Student: The target is a lipid/polyisoprenoid-binding YceI-like domain-containing protein from Bacteroidota.

Target sequence: MKRFIKIKTYILLLAGVALSLPATAQQHYELMGSQSLKVTGTSTLHDWEMVSEKSEGSASITLSGERIKEIASLSVSIPVNTLKSGKSGMDENAYKALKAKQHPNIHFELTTAQVDDLTIFAGGRLTIAGTARPVEFKVNYLVSGKNIRFKGSLPVTFSQFNMEPPTAVFGTIRTGNDLRISFETIFKQSNN

Starting minibinder sequence: MSALEKMKAIIKILSKTNGSLAEALRAKLDKYSAAGDEEAIEQMLKELAKFEGDNEEIKKVFES

The two are predicted to dock like this:
């Protein structure tokens, strides 16, 4: 009789310990408003930049402590009409070059992420002016509570996305083909 | 100021900081001026105003 009671007690203790083990869960994140995406480039007149502080995005991310373990999904959408240079004429010219009437958003969808400590080697599909292209770039991140800050940049070209660099003044002002996209974004964990 | 006079003033300002652009603009301006094409000169000025930049001297020419 005592042998069976000892076995039942032992089983209950093991079940209690098993129930106390933490589980790592994938969490939903949403892009916070008021972050910056910057596009920089050149021209025969001067270097220029355009900034957007309006975008939407979401991600599914698993953390282990203050490190990213896995990114199951991540996407960002940037309305083209939120890109501003401080010159309305330049903005209008850029929107034409971006084909904003037919393609009002720039879209990024993550396809691969190799996480190495605080660095991510990211791959994804970037859609600009209706043309999707694979891109690869390095991202640094920091976790702070429910927030994940991502910072990085990547070179792109107008021609890569089937865009023509804009010209003006009978071709005397020409935009350089080379561009740089720079970003610093905050994704906040959401409970839906 | 006429569009021709504004374009000449802008080219003079640009020649101080961007000689190659100033030369390209001068070549176009001289071509259209010699042809008497005032509409092209006005269009040059109008398009250049879209990209005025941060040069205060050039801004003053557009405002004259």
């Amino acid at each position: 009789m005592k042998r069976f009671i000892k076995i039942k007690t032992y089983i209950l203790l093991l079940a209690g310990v098993a129930l106390s083990l933490p589980a790592t869960a994938q969490q939903h994140y949403e892009l916070m408003g008021s972050q910056s995406l910057k596009v920089t480039g050149t021209s025969t007149l001067h270097d220029w930049e355009m900034v957007s502080e309006k975008s939407e995005g979401s991600a599914s991310i698993t953390l282990s402590g203050e490190r990213i373990k896995e990114i199951a999904s991540l996407s960002v959408s940037i309305p083209v009409n939120t890109l501003k240079s401080g010159k309305s004429g330049m903005d209008e010219n850029a929107y034409k070059a971006l084909k904003a009437k037919q393609h009002p958003n720039i879209h990024f969808e993550l396809t691969t992420a190799q996480v190495d400590d605080l660095t991510i080697f990211a791959g994804g599909r970037l859609t600009i002016a209706g043309t999707a292209r694979p891109v690869e770039f390095k991202v640094n991140y920091l976790v702070s509570g429910k927030n994940i800050r991502f910072k990085g940049s990547l070179p792109v070209t107008f021609s890569q996305f089937n865009m023509e660099p804009p010209t003006a003044v009978f071709g005397t002002i020409r935009t350089g083909n080379d561009l740089r996209i720079s970003f610093e974004t905050i994704f906040k964990q959401s409970n839906n | 100021m006429s569009a021709l006079e504004k374009m000449k003033a802008i080219i003079k300002i640009l020649s101080k900081t961007n000689g190659s652009l100033a030369e390209a603009l001068r070549a176009k301006l001289d071509k259209y001026s010699a042809a008497g094409d005032e509409e092209a000169i006005e269009q040059m000025l109008k398009e250049l105003a879209k990209f005025e930049g941060d040069n205060e001297e050039i801004k003053k020419v557009f405002e004259s």

Tutor: All the structures here, and all the effects on binding, are computed predictions rather than measurements.

Student: What does Glu47Arg do in the binder's third helix?

Tutor: Predicted affinity is about the same, so the starting design remains the parent. The charge is reversed, but neither version settles on the target in a reliable way, leaving no contacts to compare.

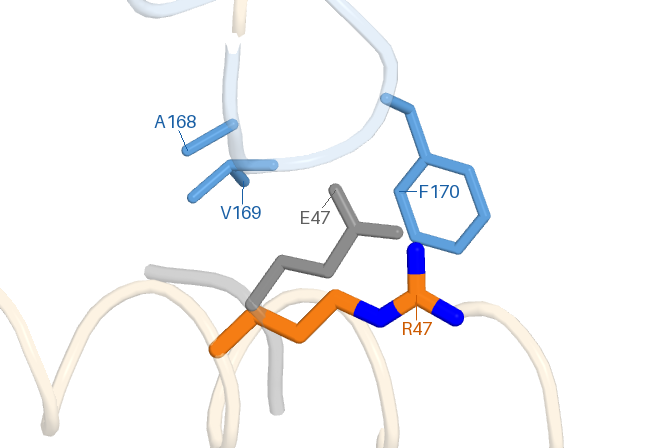
Glu47Arg near target Ala168, Val169 and Phe170, with the old side chain gray, the new one orange and target residues blue. Here and below, any dashes link polar atoms that lie close in one sampled model; the discussion ignores those that don't recur across predictions.

Student: And Glu47Gln/Leu48Arg/Glu52Arg/Asp54Glu, in that helix and the following loop?

Tutor: This mutant is inferior by the score and is dropped. It makes the region more positive and removes a hydrophobic side chain, but with its placement still uncertain, contacts cannot explain the decline.

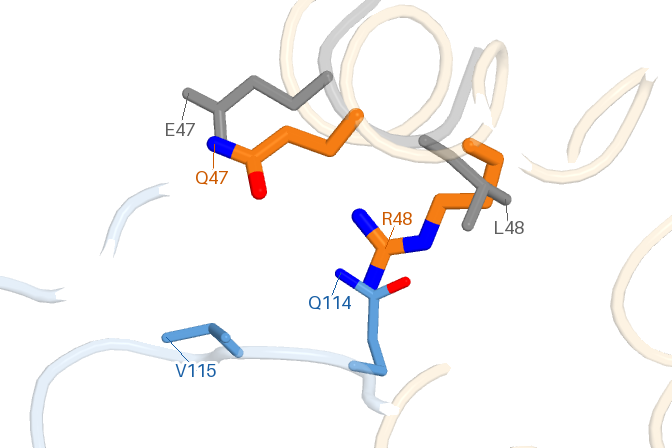
Glu47Gln and Leu48Arg with target Gln114 and Val115, the old binder laid onto the new pose.

Student: What about Lys28Phe in the second helix?

Tutor: It is predicted to destabilize the complex, so Lys28 stays. An aromatic ring replaces a flexible, charged side chain, yet no dependable binding arrangement emerges, and the cause is unclear.

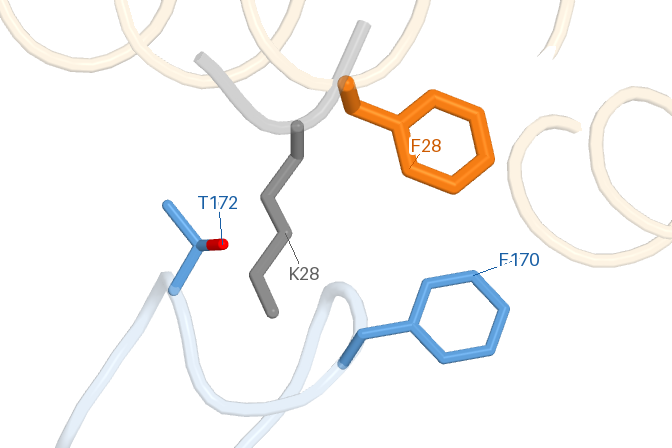
Lys28Phe with target Phe170 and Thr172.

Student: How does Lys50Gly fare in the third helix?

Tutor: Predicted affinity is higher, and this becomes the parent. The binder now has a defined position, with Gly50 lightly brushing target Lys87, Gly89 and Met90. Glycine usually costs helix stability, but here removing the side chain may let the helix approach the target's backbone. It may also relieve repulsion from target Lys87.

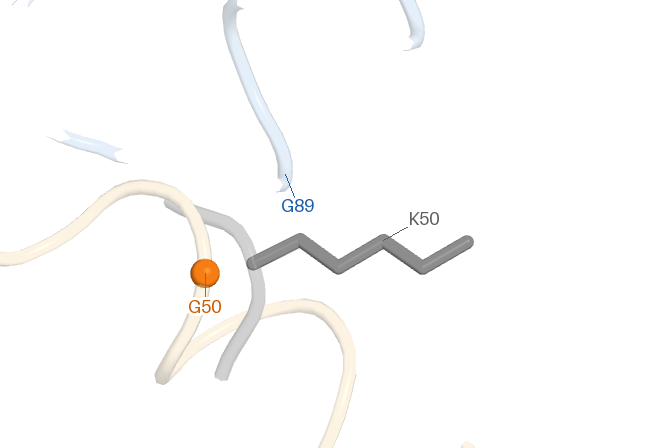
Lys50Gly with target Gly89.

Student: What happens with Met44Phe on that parent?

Tutor: The mutant is inferior by the score. Met44, in the third helix, rests against target Val169 and Phe170, whereas with phenylalanine the binder's placement becomes uncertain again. Both are hydrophobic, so shape probably matters: methionine can bend around these loop residues in a way a rigid ring cannot. Met44 is kept.

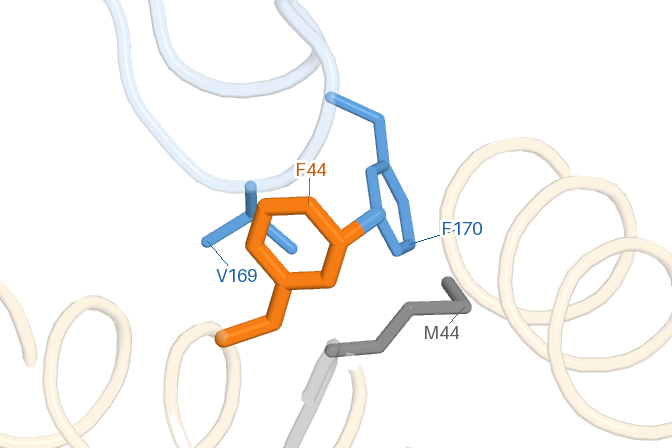
Met44Phe with target Val169 and Phe170.

Student: And Glu47Arg/Ala49Asp/Phe51Ile/Glu52Lys?

Tutor: Together they are predicted to destabilize the complex and are discarded. In the parent, Glu47 hydrogen-bonds to the backbone of target Val169, and Ala49 grazes target Lys87. Phe51 lies against target Met90, Asn93 and Ala168, while the backbones of Phe51 and Glu52 bond to target His46 and Lys87, respectively. The mutant has no reliable placement, and no single change can be blamed.

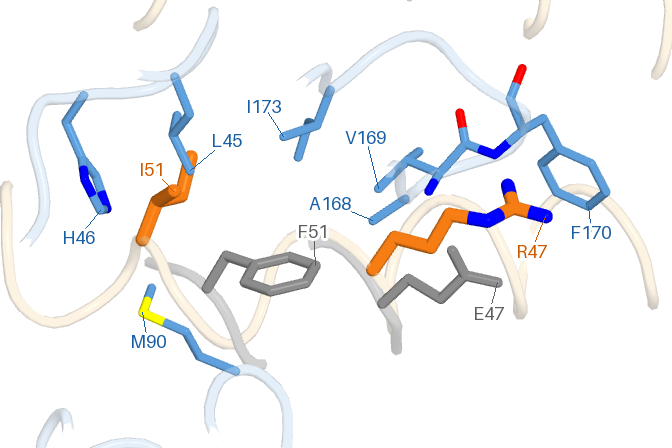
Phe51Ile and Glu47Arg with target Leu45, His46, Met90, Val169 and nearby residues, the mutant laid onto the parent's pose.

Student: What does Ala24Met do in the second helix?

Tutor: It lowers predicted affinity, so alanine stays. Ala24 only just reaches target Thr172, and methionine might seem a way to fill the gap. Instead the binder loses its defined position, perhaps because there is too little room for a long side chain.

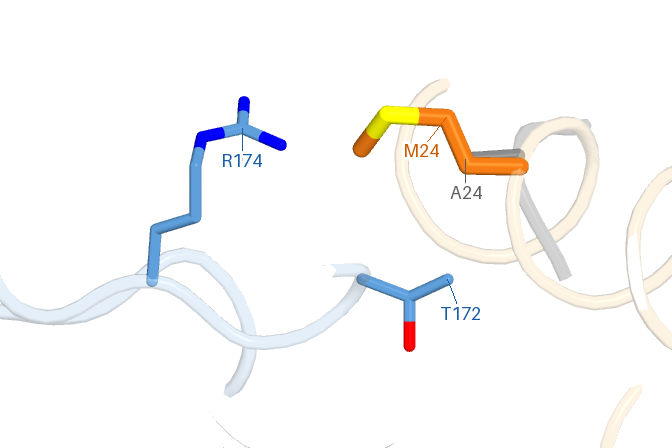
Ala24Met with target Thr172 and Arg174.

Student: How about Glu47Lys/Glu52Asp?

Tutor: That pair is inferior by the score and is not kept. The parent's hydrogen bonds to target Val169 and Lys87 give way to an uncertain arrangement. Lysine cannot accept a hydrogen bond from a backbone NH as glutamate can, which is a plausible cause, though Asp52 could contribute.

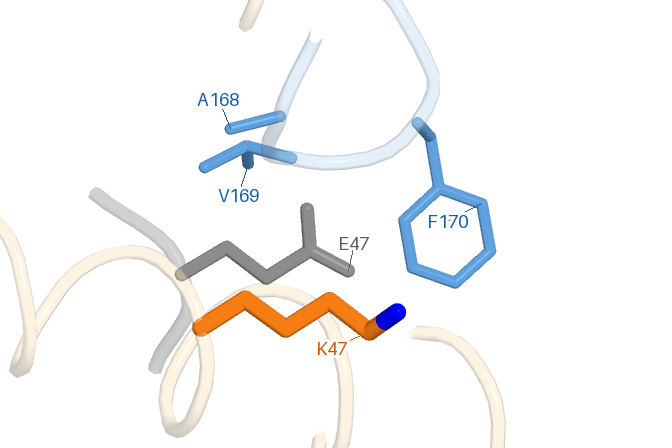
Glu47Lys with target Ala168, Val169 and Phe170.

Student: What comes of Ala40Val/Phe51Leu, both in the third helix?

Tutor: They are predicted to stabilize the complex, giving a new parent. Val40 presses against target Phe170, which alanine only skimmed. Leu51 retains the backbone bond to target His46 and the contact with Met90, and trades target Asn93 and Ala168 for Ile173. Meanwhile, binder Lys28 and Tyr32 lose contact with Phe170. Leucine may fit more easily than the ring, but either change could be responsible for the gain.

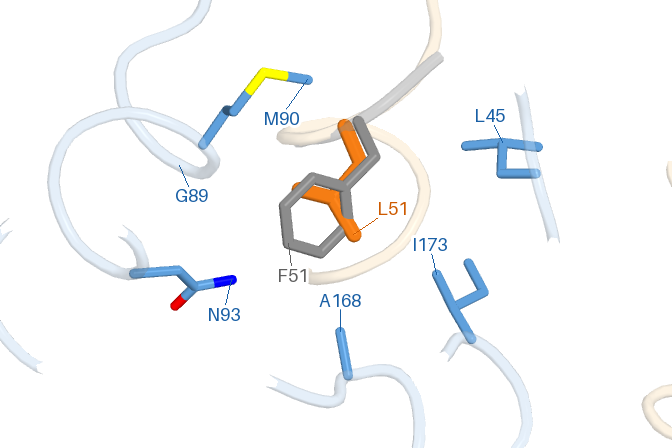
Phe51Leu with target Leu45, Gly89, Met90, Asn93, Ala168 and Ile173.

Student: And Ala24His/Lys28Thr/Leu48Met/Glu52Gly?

Tutor: Predicted affinity is lower, and the parent stands. Thr28 still meets target Thr172, but His24 touches it less than alanine did, and binder Leu21 comes away from it. Residue 48 shifts from target Leu45 to Val169, and Gly52 loses the backbone bond to target Lys87. A looser fit around Thr172 may be part of the cost, although the changes cannot be separated.

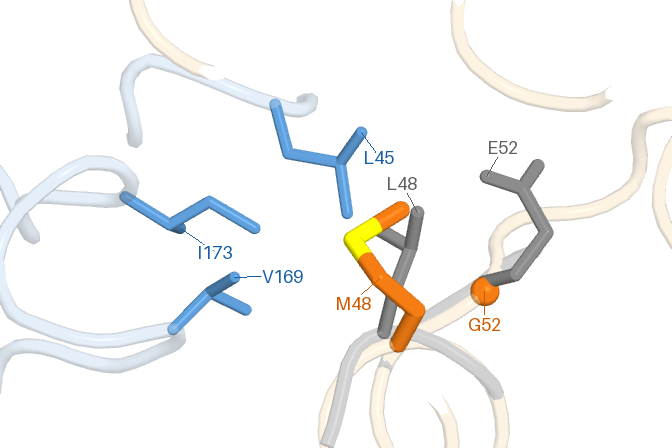
Leu48Met and Glu52Gly with target Leu45, Val169 and Ile173.

Student: What is the effect of Val40Ser?

Tutor: It is superior by the score and is carried forward. Serine still lies against target Phe170, and binder Lys28 and Tyr32 regain their contacts with that ring. Gly50 also forms a backbone-to-backbone hydrogen bond with target Gly89, although Leu51 leaves target Ile173 and Glu52 loses its bond to target Lys87. The smaller side chain probably lets Phe170 settle between the second and third helices.

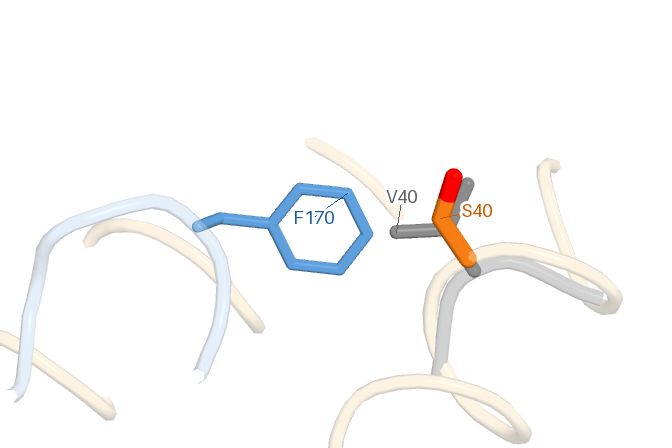
Val40Ser with target Phe170.

Student: What about Leu25Ala in the second helix?

Tutor: Predicted affinity is far lower, so Leu25 stays. Leucine sits against target Val169 and Thr172, and with alanine the binder no longer holds a dependable position. Trimming it likely leaves a hollow in the hydrophobic surface that receives this loop, and may also weaken the binder's own core.

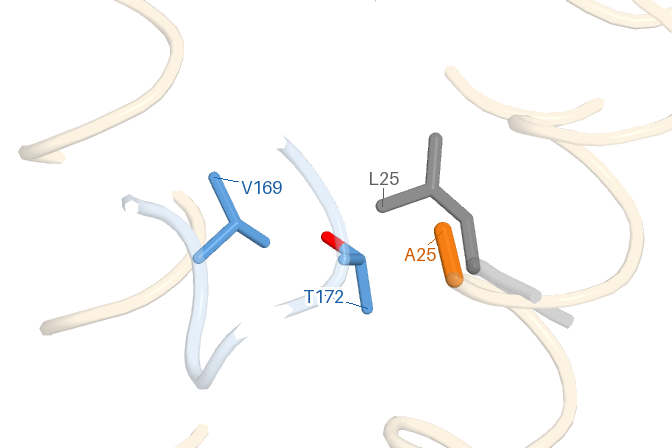
Leu25Ala with target Val169 and Thr172.

Student: And Tyr32Phe, in the same helix?

Tutor: This is predicted to stabilize the complex and joins the parent. Both rings lie against target Phe170, so the contacts do not explain the gain. Possibly the tyrosine hydroxyl is an unneeded polar group beside a nonpolar partner.

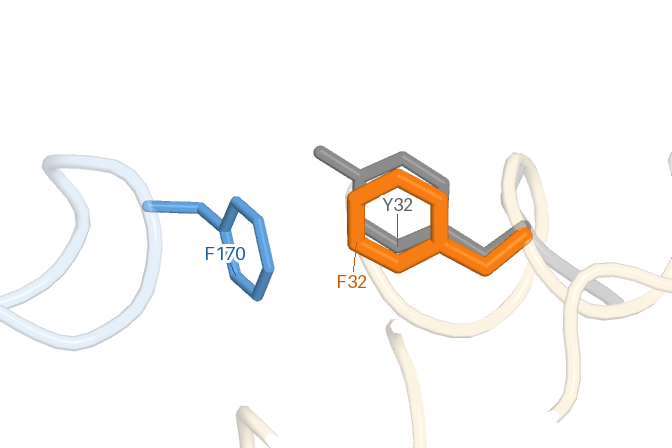
Tyr32Phe with target Phe170.

Student: How does Leu4Lys/Glu47Asp/Gly50Lys/Leu51Phe turn out?

Tutor: It is far inferior by the score and is dropped. Residue 4, in the first helix, has no persistent target contact in either form. Asp47 still touches target Val169 but loses the hydrogen bond, and binder Met44 comes away from Val169. Lys50 leans on target Gly89 without the backbone bond. Phe51 reaches target Gly89, Ala168 and Ile173 as well as Met90, but loses its bond to His46. The added packing apparently cannot offset these losses, though each change's share is unknown.

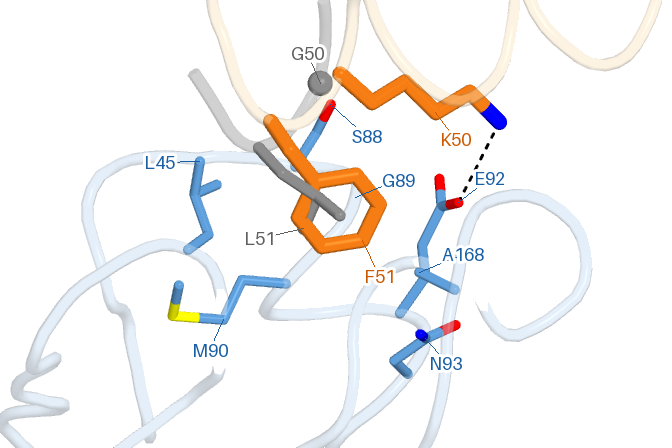
Leu51Phe and Gly50Lys with target Leu45, Ser88, Gly89, Met90, Glu92, Asn93 and Ala168.

Student: What does Glu47Asn do by itself?

Tutor: It lowers predicted affinity, so Glu47 is retained. Asparagine stays against target Val169 but makes no hydrogen bond to its backbone, and the bond between binder Gly50 and target Gly89 disappears too. Since aspartate also misses the Val169 bond, glutamate's extra reach seems to matter. Arginine presumably made little difference at the start because there was no settled interface to disturb.

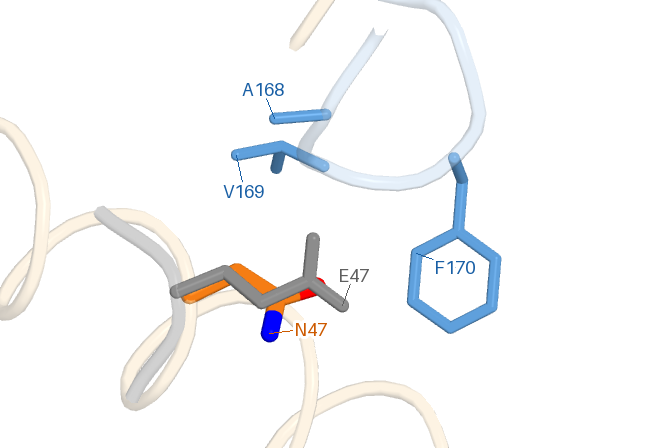
Glu47Asn with target Ala168, Val169 and Phe170.

Student: And Leu48Gln/Leu51Tyr?

Tutor: The pair is predicted to destabilize the complex and is set aside. Gln48, like leucine, makes only glancing contact with target Leu45, Val169 and Ile173. Tyr51 spreads over target Gly89, Met90, Ala168 and Ile173 and hydrogen-bonds to Asn93, but loses the backbone bond to His46. Binder Glu52 gains contact with target Leu45, while Lys28 leaves target Thr172. The ring may shift the binder, or glutamine may be too polar for its surroundings.

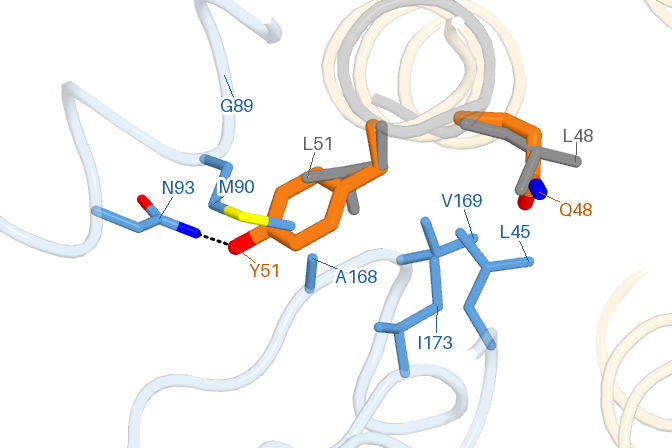
Leu51Tyr and Leu48Gln with target Leu45, Gly89, Met90, Asn93, Ala168, Val169 and Ile173.

Student: What happens with Leu14Trp/Leu48Ile/Glu52Ser/Gly53Glu?

Tutor: Predicted affinity is higher, making this the parent. Trp14 reaches from the first helix to target Leu45, where leucine had no lasting contact, and Ile48 sits more firmly on target Val169. In the loop, Ser52 gives up glutamate's faint contacts with target His46 and Lys87. Glu53, replacing a glycine that only brushed Lys87, lies along target Lys87 and Ser88 and hydrogen-bonds to both the side chain and backbone of Ser88. Leu51 gains target Gly89 but loses its bond to His46. The new packing and polar contacts could both help, so the credit belongs to the set.

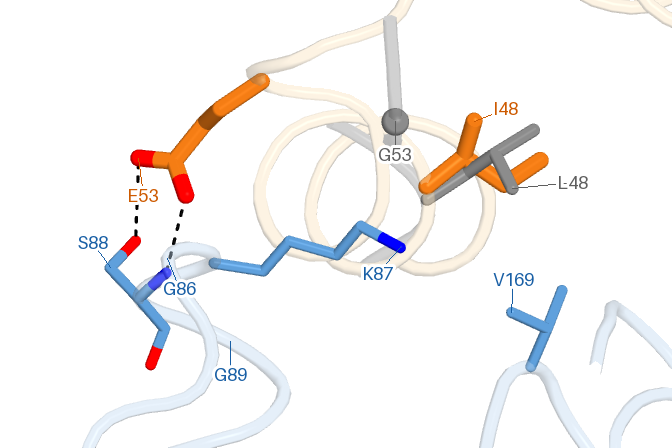
Gly53Glu and Leu48Ile with target Gly86, Lys87, Ser88, Gly89 and Val169, the old binder laid onto the new pose.

Student: What about Leu51Trp?

Tutor: It is inferior by the score, and leucine stays. Tryptophan keeps the contacts with target Gly89 and Met90 and adds Leu45, Asn93, Ala168 and Ile173, so lost packing is not the explanation. The bulky ring may strain the fit. That would agree with the phenylalanine and tyrosine mutants, though only tryptophan appears as a lone change.

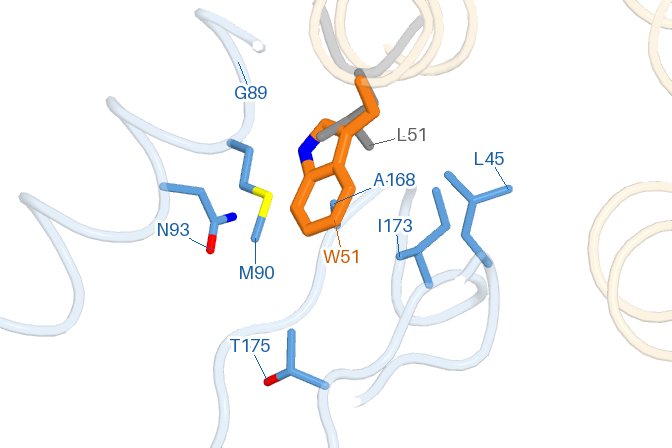
Leu51Trp with target Leu45, Gly89, Met90, Asn93, Ala168, Ile173 and Thr175.

Student: Which design is best overall?

Tutor: The current parent, which differs from the start by Leu14Trp/Tyr32Phe/Ala40Ser/Leu48Ile/Lys50Gly/Phe51Leu/Glu52Ser/Gly53Glu. It is far superior to the start by the score, and its interface is predicted with confidence.

Final sequence: MSALEKMKAIIKIWSKTNGSLAEALRAKLDKFSAAGDEESIEQMLKEIAGLSEDNEEIKKVFES

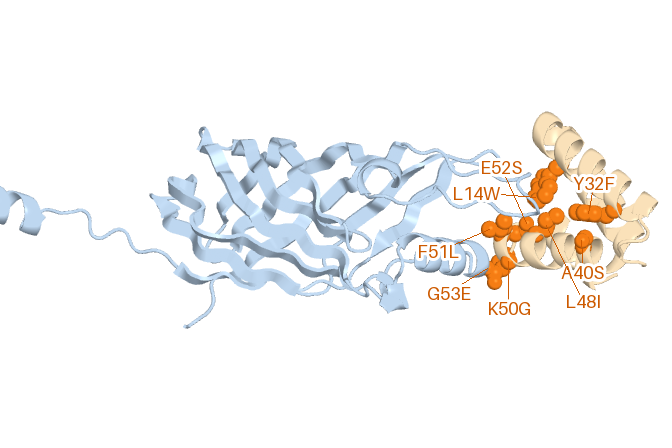
The whole final complex, with the target pale blue, the binder pale orange and the side chains that differ from the start as orange spheres.

Student: So what does this target want from a binder?

Tutor: The predictions favor a fitted, largely nonpolar cradle for the target loop bearing Val169, Phe170 and Thr172. Binder Lys28, Phe32, Ser40, Gln43 and Met44 surround Phe170, with a plain aromatic ring preferred at 32, a small residue at 40 and flexible methionine at 44. Binder Leu21, Ala24, Leu25 and Lys28 meet Thr172, with 24 best left small and 25 large and hydrophobic. Met44 and Ile48 cover Val169, while position 47 needs glutamate's reach to bond with its backbone.

At target residues 87 to 90, the predictions favor glycine at binder position 50 for a close backbone approach to Gly89, and leucine at 51 against Gly89 and Met90. In the best design, acidic residues follow: Glu53 bonds to target Ser88, and Asp54 forms a salt bridge with target Lys87. Binder Trp14 and Leu21 cover target Leu45, and Asn18 bonds to the backbone of target Thr44, though these contacts are not assessed individually.

The predictions argue against trimming Leu25, shortening Glu47, restoring lysine at 50, or adding bulk at 24, 44 or 51. On this surface, a side chain that touches more of the target can still lower predicted affinity.